Designing a minibinder against an archaeal RelE/StbE family toxin

The target was a type II toxin-antitoxin system mRNA interferase toxin of the RelE/StbE family, from a Candidatus Bathyarchaeota archaeon.

Target sequence: MWRIIITTTFKQRYKQLNGTLIERVDEATRTLTEAENPLRLGEPKKGRLRGAYGYPISRACRILYTLDWDEQTIHLLRVCAHKQVYR

Starting binder: MSDREKAEIMIKLLEEMIEIVRKAGEKEAEKELEELKRVTEEKGRVHEGVAVESYLIMEDLYNNSGDEEAKAAAKRMIEKVDEFRKN

This is the structural model for those sequences.
């Protein structure tokens, strides 16, 4: 079971989501924390975001996260981040 | 370059970022960056998540600040982190 740390920006964007997306994010977070290797569940990012992974919520919405194996902690960095910034 | 030498460089970059956000009045960003600095000092190495989160905080400042000086400083820090990670 992984611990979760969220960034301030993640928290702010999460509060702005509609109820359907909130439910999907909550389920995704649970899935990530219960996985043996949460990195297998996401897509690796490239370029300036290398080291981070994207977990799909919908076609337009993803959770951007990193993993700290030493602390057994998942850092949730952003939700619903757009793709052009990540190239 | 050793892990400790990379950590010292990242710590100095984080100190610059902290001053930038402090002057801009971004209290939550300041707190998040202080935590990244503390973790980097404690571990003596740069975790990919530290670099990614610091980049995202600067990107948010660049995109959202109404202070031209803060935006210019954030852009410079984004470039410095990018250059640091190439080595």
């Amino acid at each position: 079971m992984w611990r979760i740390i969220i960034t301030t920006t993640f928290k702010q964007r999460y509060k702005q989501l509609n109820g359907t997306l909130i439910e999907r994010v909550d389920e995704a977070t649970r899935t990530l924390t219960e996985a043996e290797n949460p990195l297998r569940l996401g897509e690796p990012k490239k370029g300036r975001l290398r080291g981070a992974y994207g977990y799909p919520i919908s076609r337009a919405c993803r959770i951007l996260y990193t993993l700290d194996w030493d602390e057994q902690t998942i850092h949730l960095l952003r939700v619903c981040a757009h793709k052009q910034v990540y190239r | 370059m050793s892990d400790r030498e990379k950590a010292e460089i990242m710590i100095k970059l984080l100190e610059e970022m902290i001053e930038i956000v402090r002057k801009a009045g971004e209290k939550e960003a300041e707190k998040e960056l202080e935590e990244l600095k503390r973790v980097t000092e404690e571990k003596g190495r740069v975790h990919e998540g530290v670099a990614v989160e610091s980049y995202l905080i600067m990107e948010d400042l660049y995109n959202n600040s109404g202070d031209e000086e803060a935006k210019a400083a954030a852009k410079r820090m984004i470039e410095k982190v990018d250059e640091f990670r190439k080595n």

Every structure and outcome described here was computed, and none was measured.

The first variant was Leu56→Ser, in the binder's third helix, where leucine lay against the target's Leu49, Leu77 and Arg78. It likely made a far looser binder than the starting design, which remained the reference. No reliable binding pose emerged, suggesting that a small polar side chain could not replace a hydrophobic anchor.

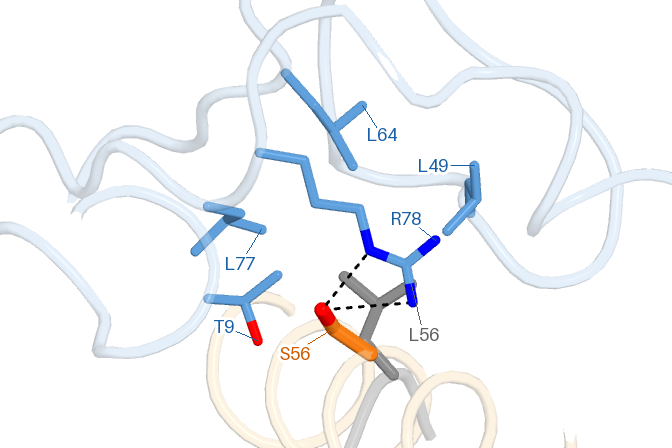
Leu56→Ser near target Thr9, Leu49, Leu64, Leu77 and Arg78, with the old side chain gray, the new one orange and target residues blue. The close-ups each come from a single predicted structure, whose polar contacts are dashed; the discussion ignores those that don't recur across predictions.

Glu32→Leu replaced a second-helix glutamate that hydrogen-bonded to the side chain and backbone of the target's Thr8. Predicted binding was severely impaired. Leucine only grazed target Thr7, the pose shifted, and salt bridges to target Asp68 and Asp70 disappeared. The hydrogen bonds had probably helped hold the binder in register.

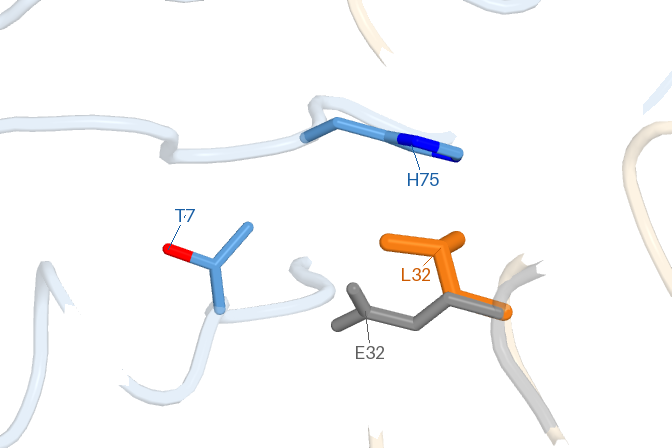
Glu32→Leu near target Thr7 and His75, with the old binder laid onto the new pose.

Glu32→Ala cut the same Thr8-binding glutamate back to a methyl group. The modelled complex was less stable. Alanine scarcely reached Thr8, and binder Leu56 lost touch with target Leu77. Both replacements pointed to a need for hydrogen bonding here.

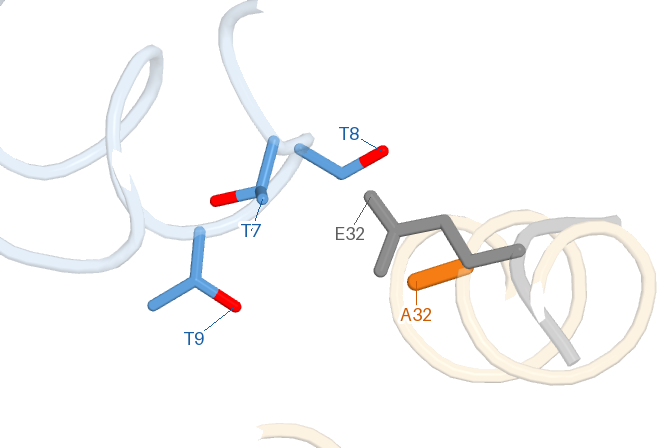
Glu32→Ala near target Thr7, Thr8 and Thr9.

Asn63→Asp put a charge on a third-helix position with no steady target contact. In the model, it left the binder better at binding, and this variant became the reference. Aspartate formed a salt bridge with the target's Lys83, the likely source of the gain.

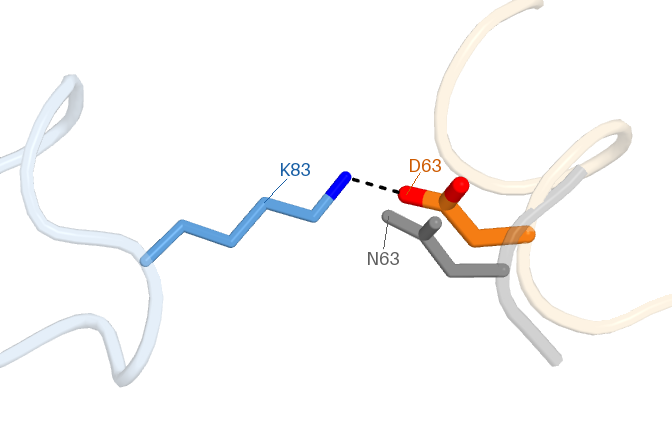
Asn63→Asp beside target Lys83.

Arg45→Glu/Glu48→Lys reversed two charges: a loop arginine paired with the target's Asp70, and a third-helix glutamate resting on its Gly51. The pair likely loosened binding and was dropped. Lys48 kept the Gly51 contact, whereas Glu45 brought a negative charge close to Asp70. Repulsion there was a plausible cause, though the two substitutions were not separated.

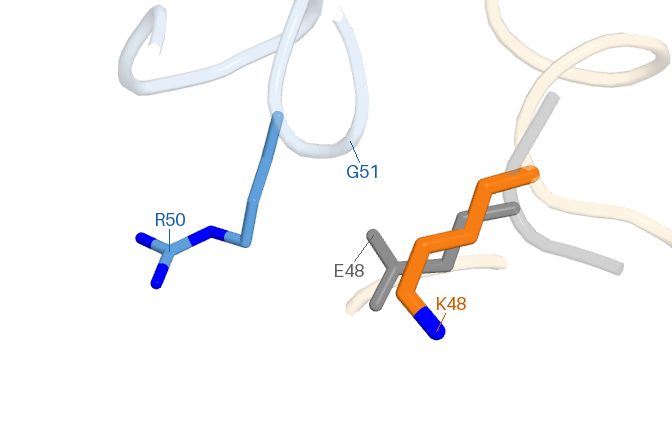
The Glu48→Lys substitution near target Arg50 and Gly51.

Asp60→Trp replaced a third-helix residue that hydrogen-bonded to the target's Thr9 and paired with its Arg78. Binding was predicted to be greatly impaired. Tryptophan found a hydrogen bond to target Gln12 but lost both original interactions, and the bridge from binder Asp63 to Lys83 also broke. A bulky neutral ring seemed poorly suited to this basic patch.

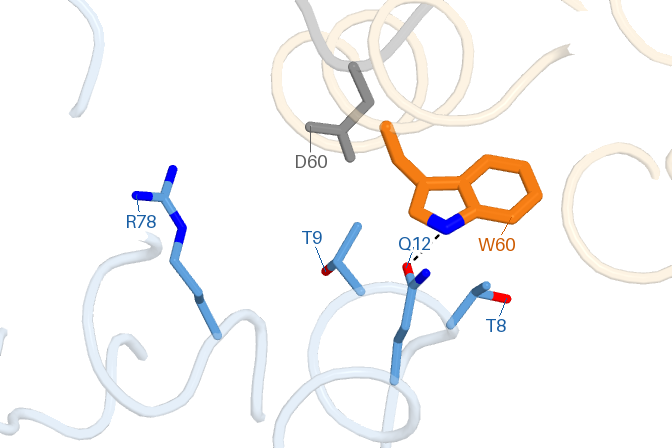
Asp60→Trp among target Thr8, Thr9, Gln12 and Arg78.

Arg85→Asp changed a fourth-helix arginine that lay along the target's Arg50, despite their shared charge, and hydrogen-bonded to the backbone of target Arg48 and Arg50. The computed complex became much less stable. Aspartate did form a salt bridge with Arg50, but the hydrogen bonds and packing were gone. Arginine's reach and ability to donate hydrogen bonds apparently mattered more than matching charges.

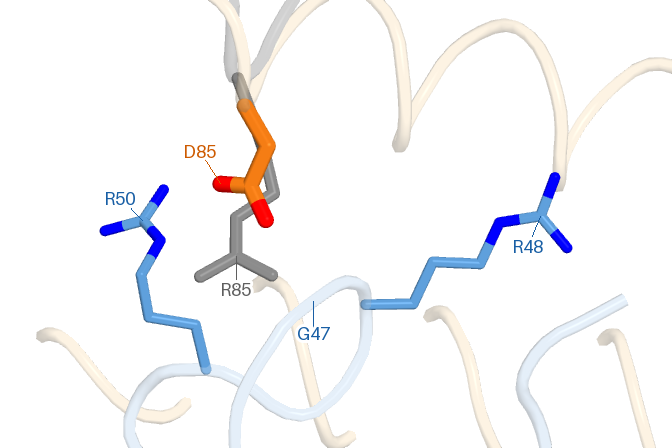
Arg85→Asp near target Gly47, Arg48 and Arg50.

Val39→Glu altered a second-helix position that had no consistent contact with the target. The binder appeared better at binding in the model, and the substitution joined Asp63 in the reference. Glu39 sat near the like-charged target Asp68, while binder Glu28 and Glu32 gained contacts with target Gln12 and Thr7, and Lys43 lost salt bridges. These mixed changes did not explain the gain.

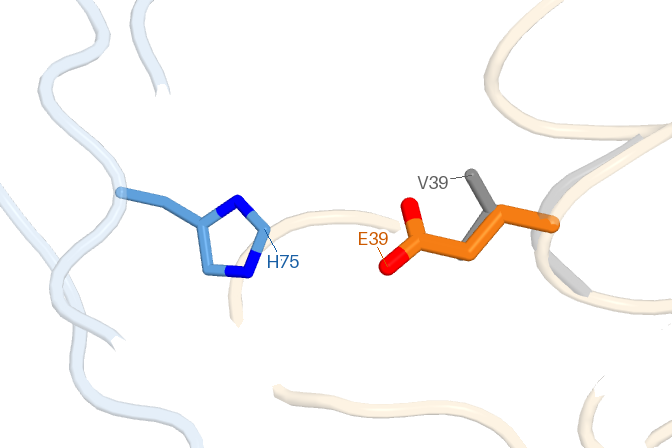
Val39→Glu near target His75, with the old binder laid onto the new pose.

Arg45→His shortened the loop residue that by then formed salt bridges with the target's Asp68, Asp70 and Glu71. The expected result was a much looser binder. Histidine hydrogen-bonded to Asp68 and touched Glu71, but made none of the bridges. As the earlier glutamate had hinted, this acidic cluster seemed to want a long, positive side chain.

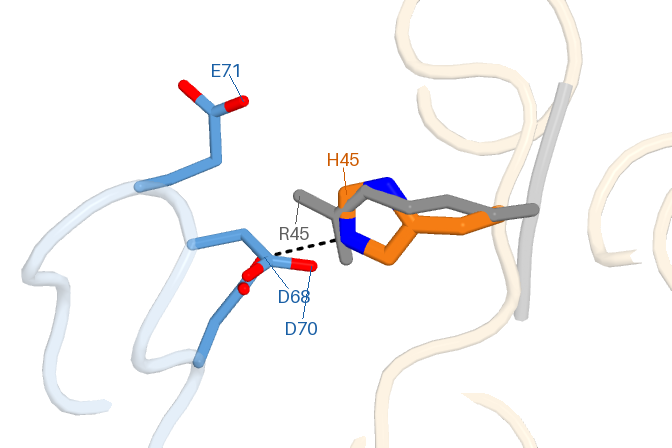
Arg45→His facing target Asp68, Asp70 and Glu71.

Glu48→Ile made a hydrophobic residue of the glutamate now resting against the target's Thr66. Predicted binding was essentially unchanged, so the reference stayed. Isoleucine touched both Thr66 and Gly51 of the target, while binder Val52 lost its Thr66 contact, perhaps an even trade.

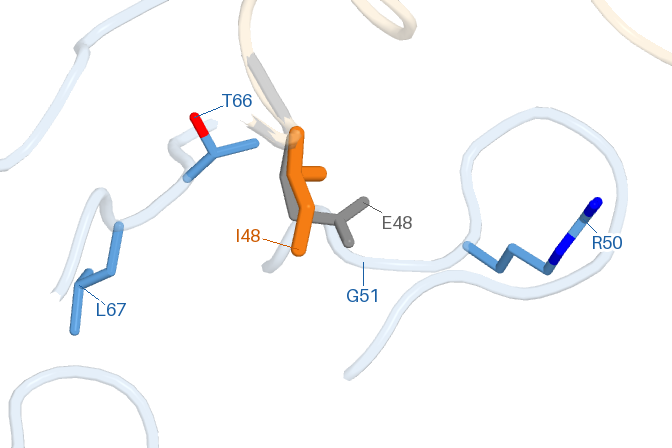
Glu48→Ile near target Arg50, Gly51, Thr66 and Leu67.

Val52→Thr introduced a hydroxyl in the third helix, where valine nestled against the target's Ala52, Thr66 and Leu77. The complex was predicted to be less stable. Threonine kept the latter two contacts but lost Ala52. Since the two side chains are similar in shape, the cost probably came from placing a polar group on a largely nonpolar surface.

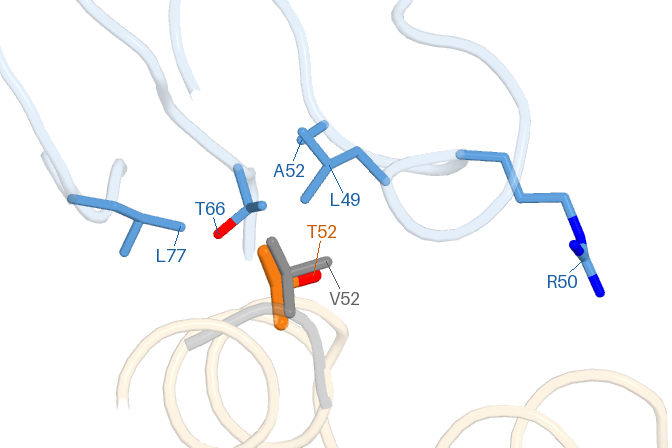
Val52→Thr among target Leu49, Arg50, Ala52, Thr66 and Leu77.

Ala51→Leu enlarged the adjacent binder residue, which had no lasting target contact. The model showed it to be no better or worse at binding, and it was not kept. Leucine made no steady contact either, so the added bulk presumably had nothing on the target to engage.

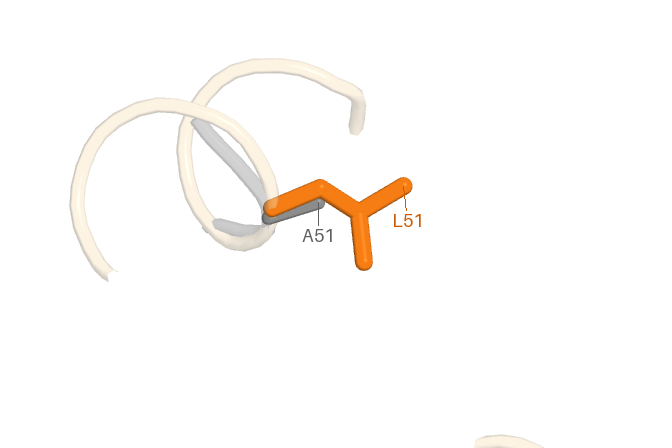
Ala51→Leu, with no target residue close enough to be drawn.

Glu53→Ile removed a third-helix glutamate that touched the target's Thr7 and paired with its Arg78. Binding was likely neither tighter nor looser, and the reference stood. Isoleucine settled against target Leu77, while binder Glu32 picked up a salt bridge to Arg78, which may have compensated.

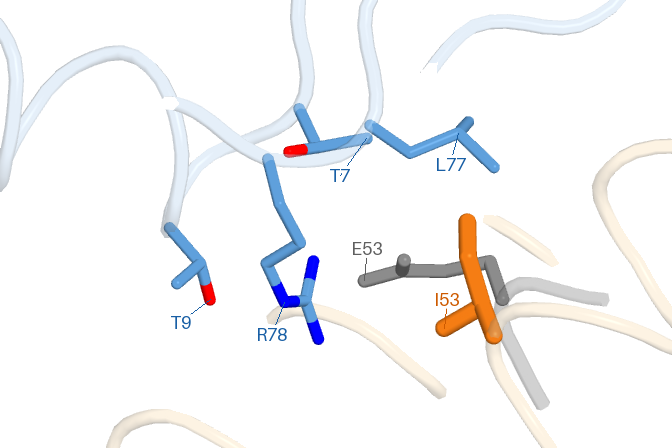
Glu53→Ile near target Thr7, Thr9, Leu77 and Arg78.

Gly49→Ala/Glu59→Leu changed two third-helix residues, a glycine that just brushed the target's Thr66 and a glutamate paired with its Arg87. Computed binding was badly impaired. Ala49 met target His75, but Leu59 made only glancing contact with target Val85 and Arg87. The lost salt bridge was a suspect, although this pair alone could not settle the cause.

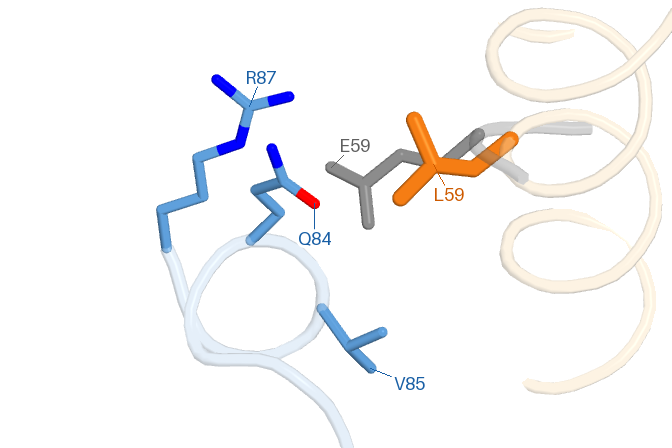
The Glu59→Leu substitution near target Gln84, Val85 and Arg87.

Gly49→Ala/Ile57→Val combined the same glycine replacement with the trimming of an isoleucine at the fringe of the target's Arg78. The modelled complex was about equally stable, and neither substitution was retained. Ala49 again met His75, and Val57 remained peripheral. That alanine was tolerated here made Glu59→Leu the likelier cause of the preceding loss.

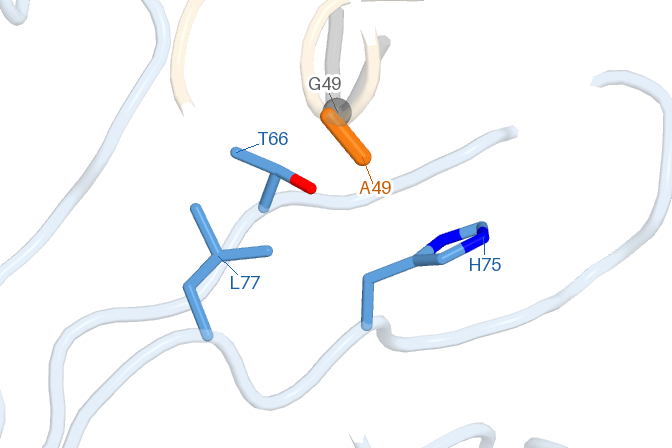
The Gly49→Ala substitution near target Thr66, His75 and Leu77.

Asp82→Ser removed a fourth-helix charge that bridged to the target's Arg48 and Arg50. In the model, the binder fared about as well as the reference, which stayed in place. Serine hardly reached Arg48, and both bridges vanished. They may have been worth little, as is common for salt bridges exposed to water.

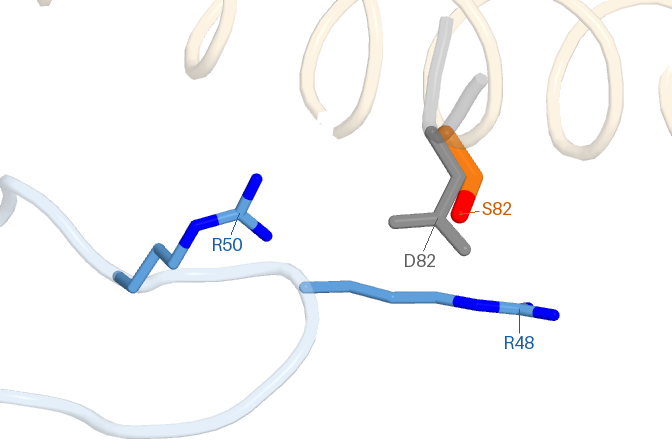
Asp82→Ser near target Arg48 and Arg50.

His47→Leu/Glu48→Ile changed a loop histidine lying against the target's Asp68 and His75, along with the glutamate on its Thr66. The pair likely made a tighter binder and became the reference. Leu47 kept the Asp68 contact, Ile48 covered target Gly51 and Thr66, and binder Val52 gained target Leu49. Because Ile48 alone had made no clear difference, the gain probably came from Leu47 or from the two together, perhaps by extending the nonpolar face.

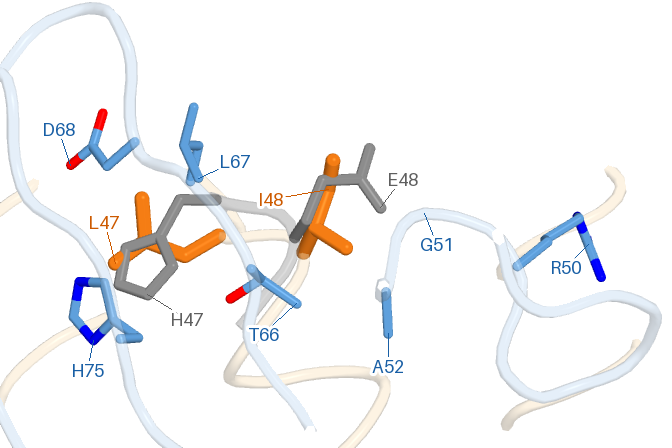
His47→Leu/Glu48→Ile near target Arg50, Gly51, Ala52, Thr66, Leu67, Asp68 and His75.

That variant was the best overall. It carried Val39→Glu/His47→Leu/Glu48→Ile/Asn63→Asp and was predicted to bind far better than the starting design, with a confidently modelled interface.

Final binder: MSDREKAEIMIKLLEEMIEIVRKAGEKEAEKELEELKRETEEKGRVLIGVAVESYLIMEDLYDNSGDEEAKAAAKRMIEKVDEFRKN

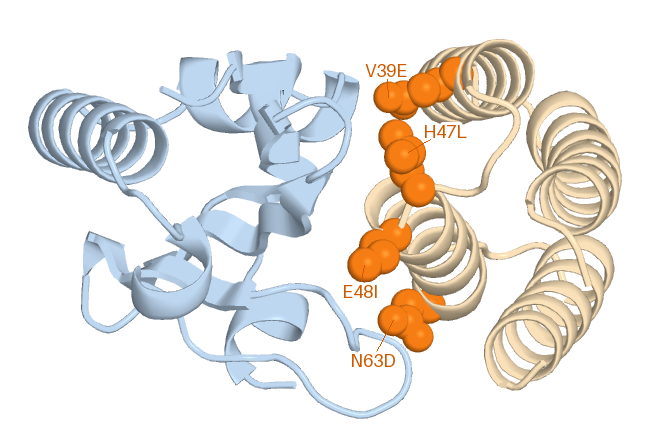
The whole final complex, with the target pale blue, the binder pale orange and the side chains that differ from the start as orange spheres.

The predictions favored a hydrophobic center, with binder Val52 and Leu56 covering the target surface around Leu49 and Leu77, and Leu47 with Ile48 at its edge. Around that center they favored specific polar partners: binder Glu32 for the target's Thr8 and Thr9, Arg45 for the acidic patch at Asp68 and Asp70, and Arg85 for the backbone of Arg48 and Arg50. Acidic side chains at binder positions 60, 63 and probably 59 suited the target's Arg78, Lys83 and Arg87, respectively. Glu39 was also favored, for unclear reasons, while binder positions 51, 53 and 82 tolerated the replacements tried. The changes to avoid, on these predictions, were polar residues in the center, nonpolar replacements for binder Glu32 or Asp60, and the loss of either binder arginine at 45 or 85, even for an apparently better charge match.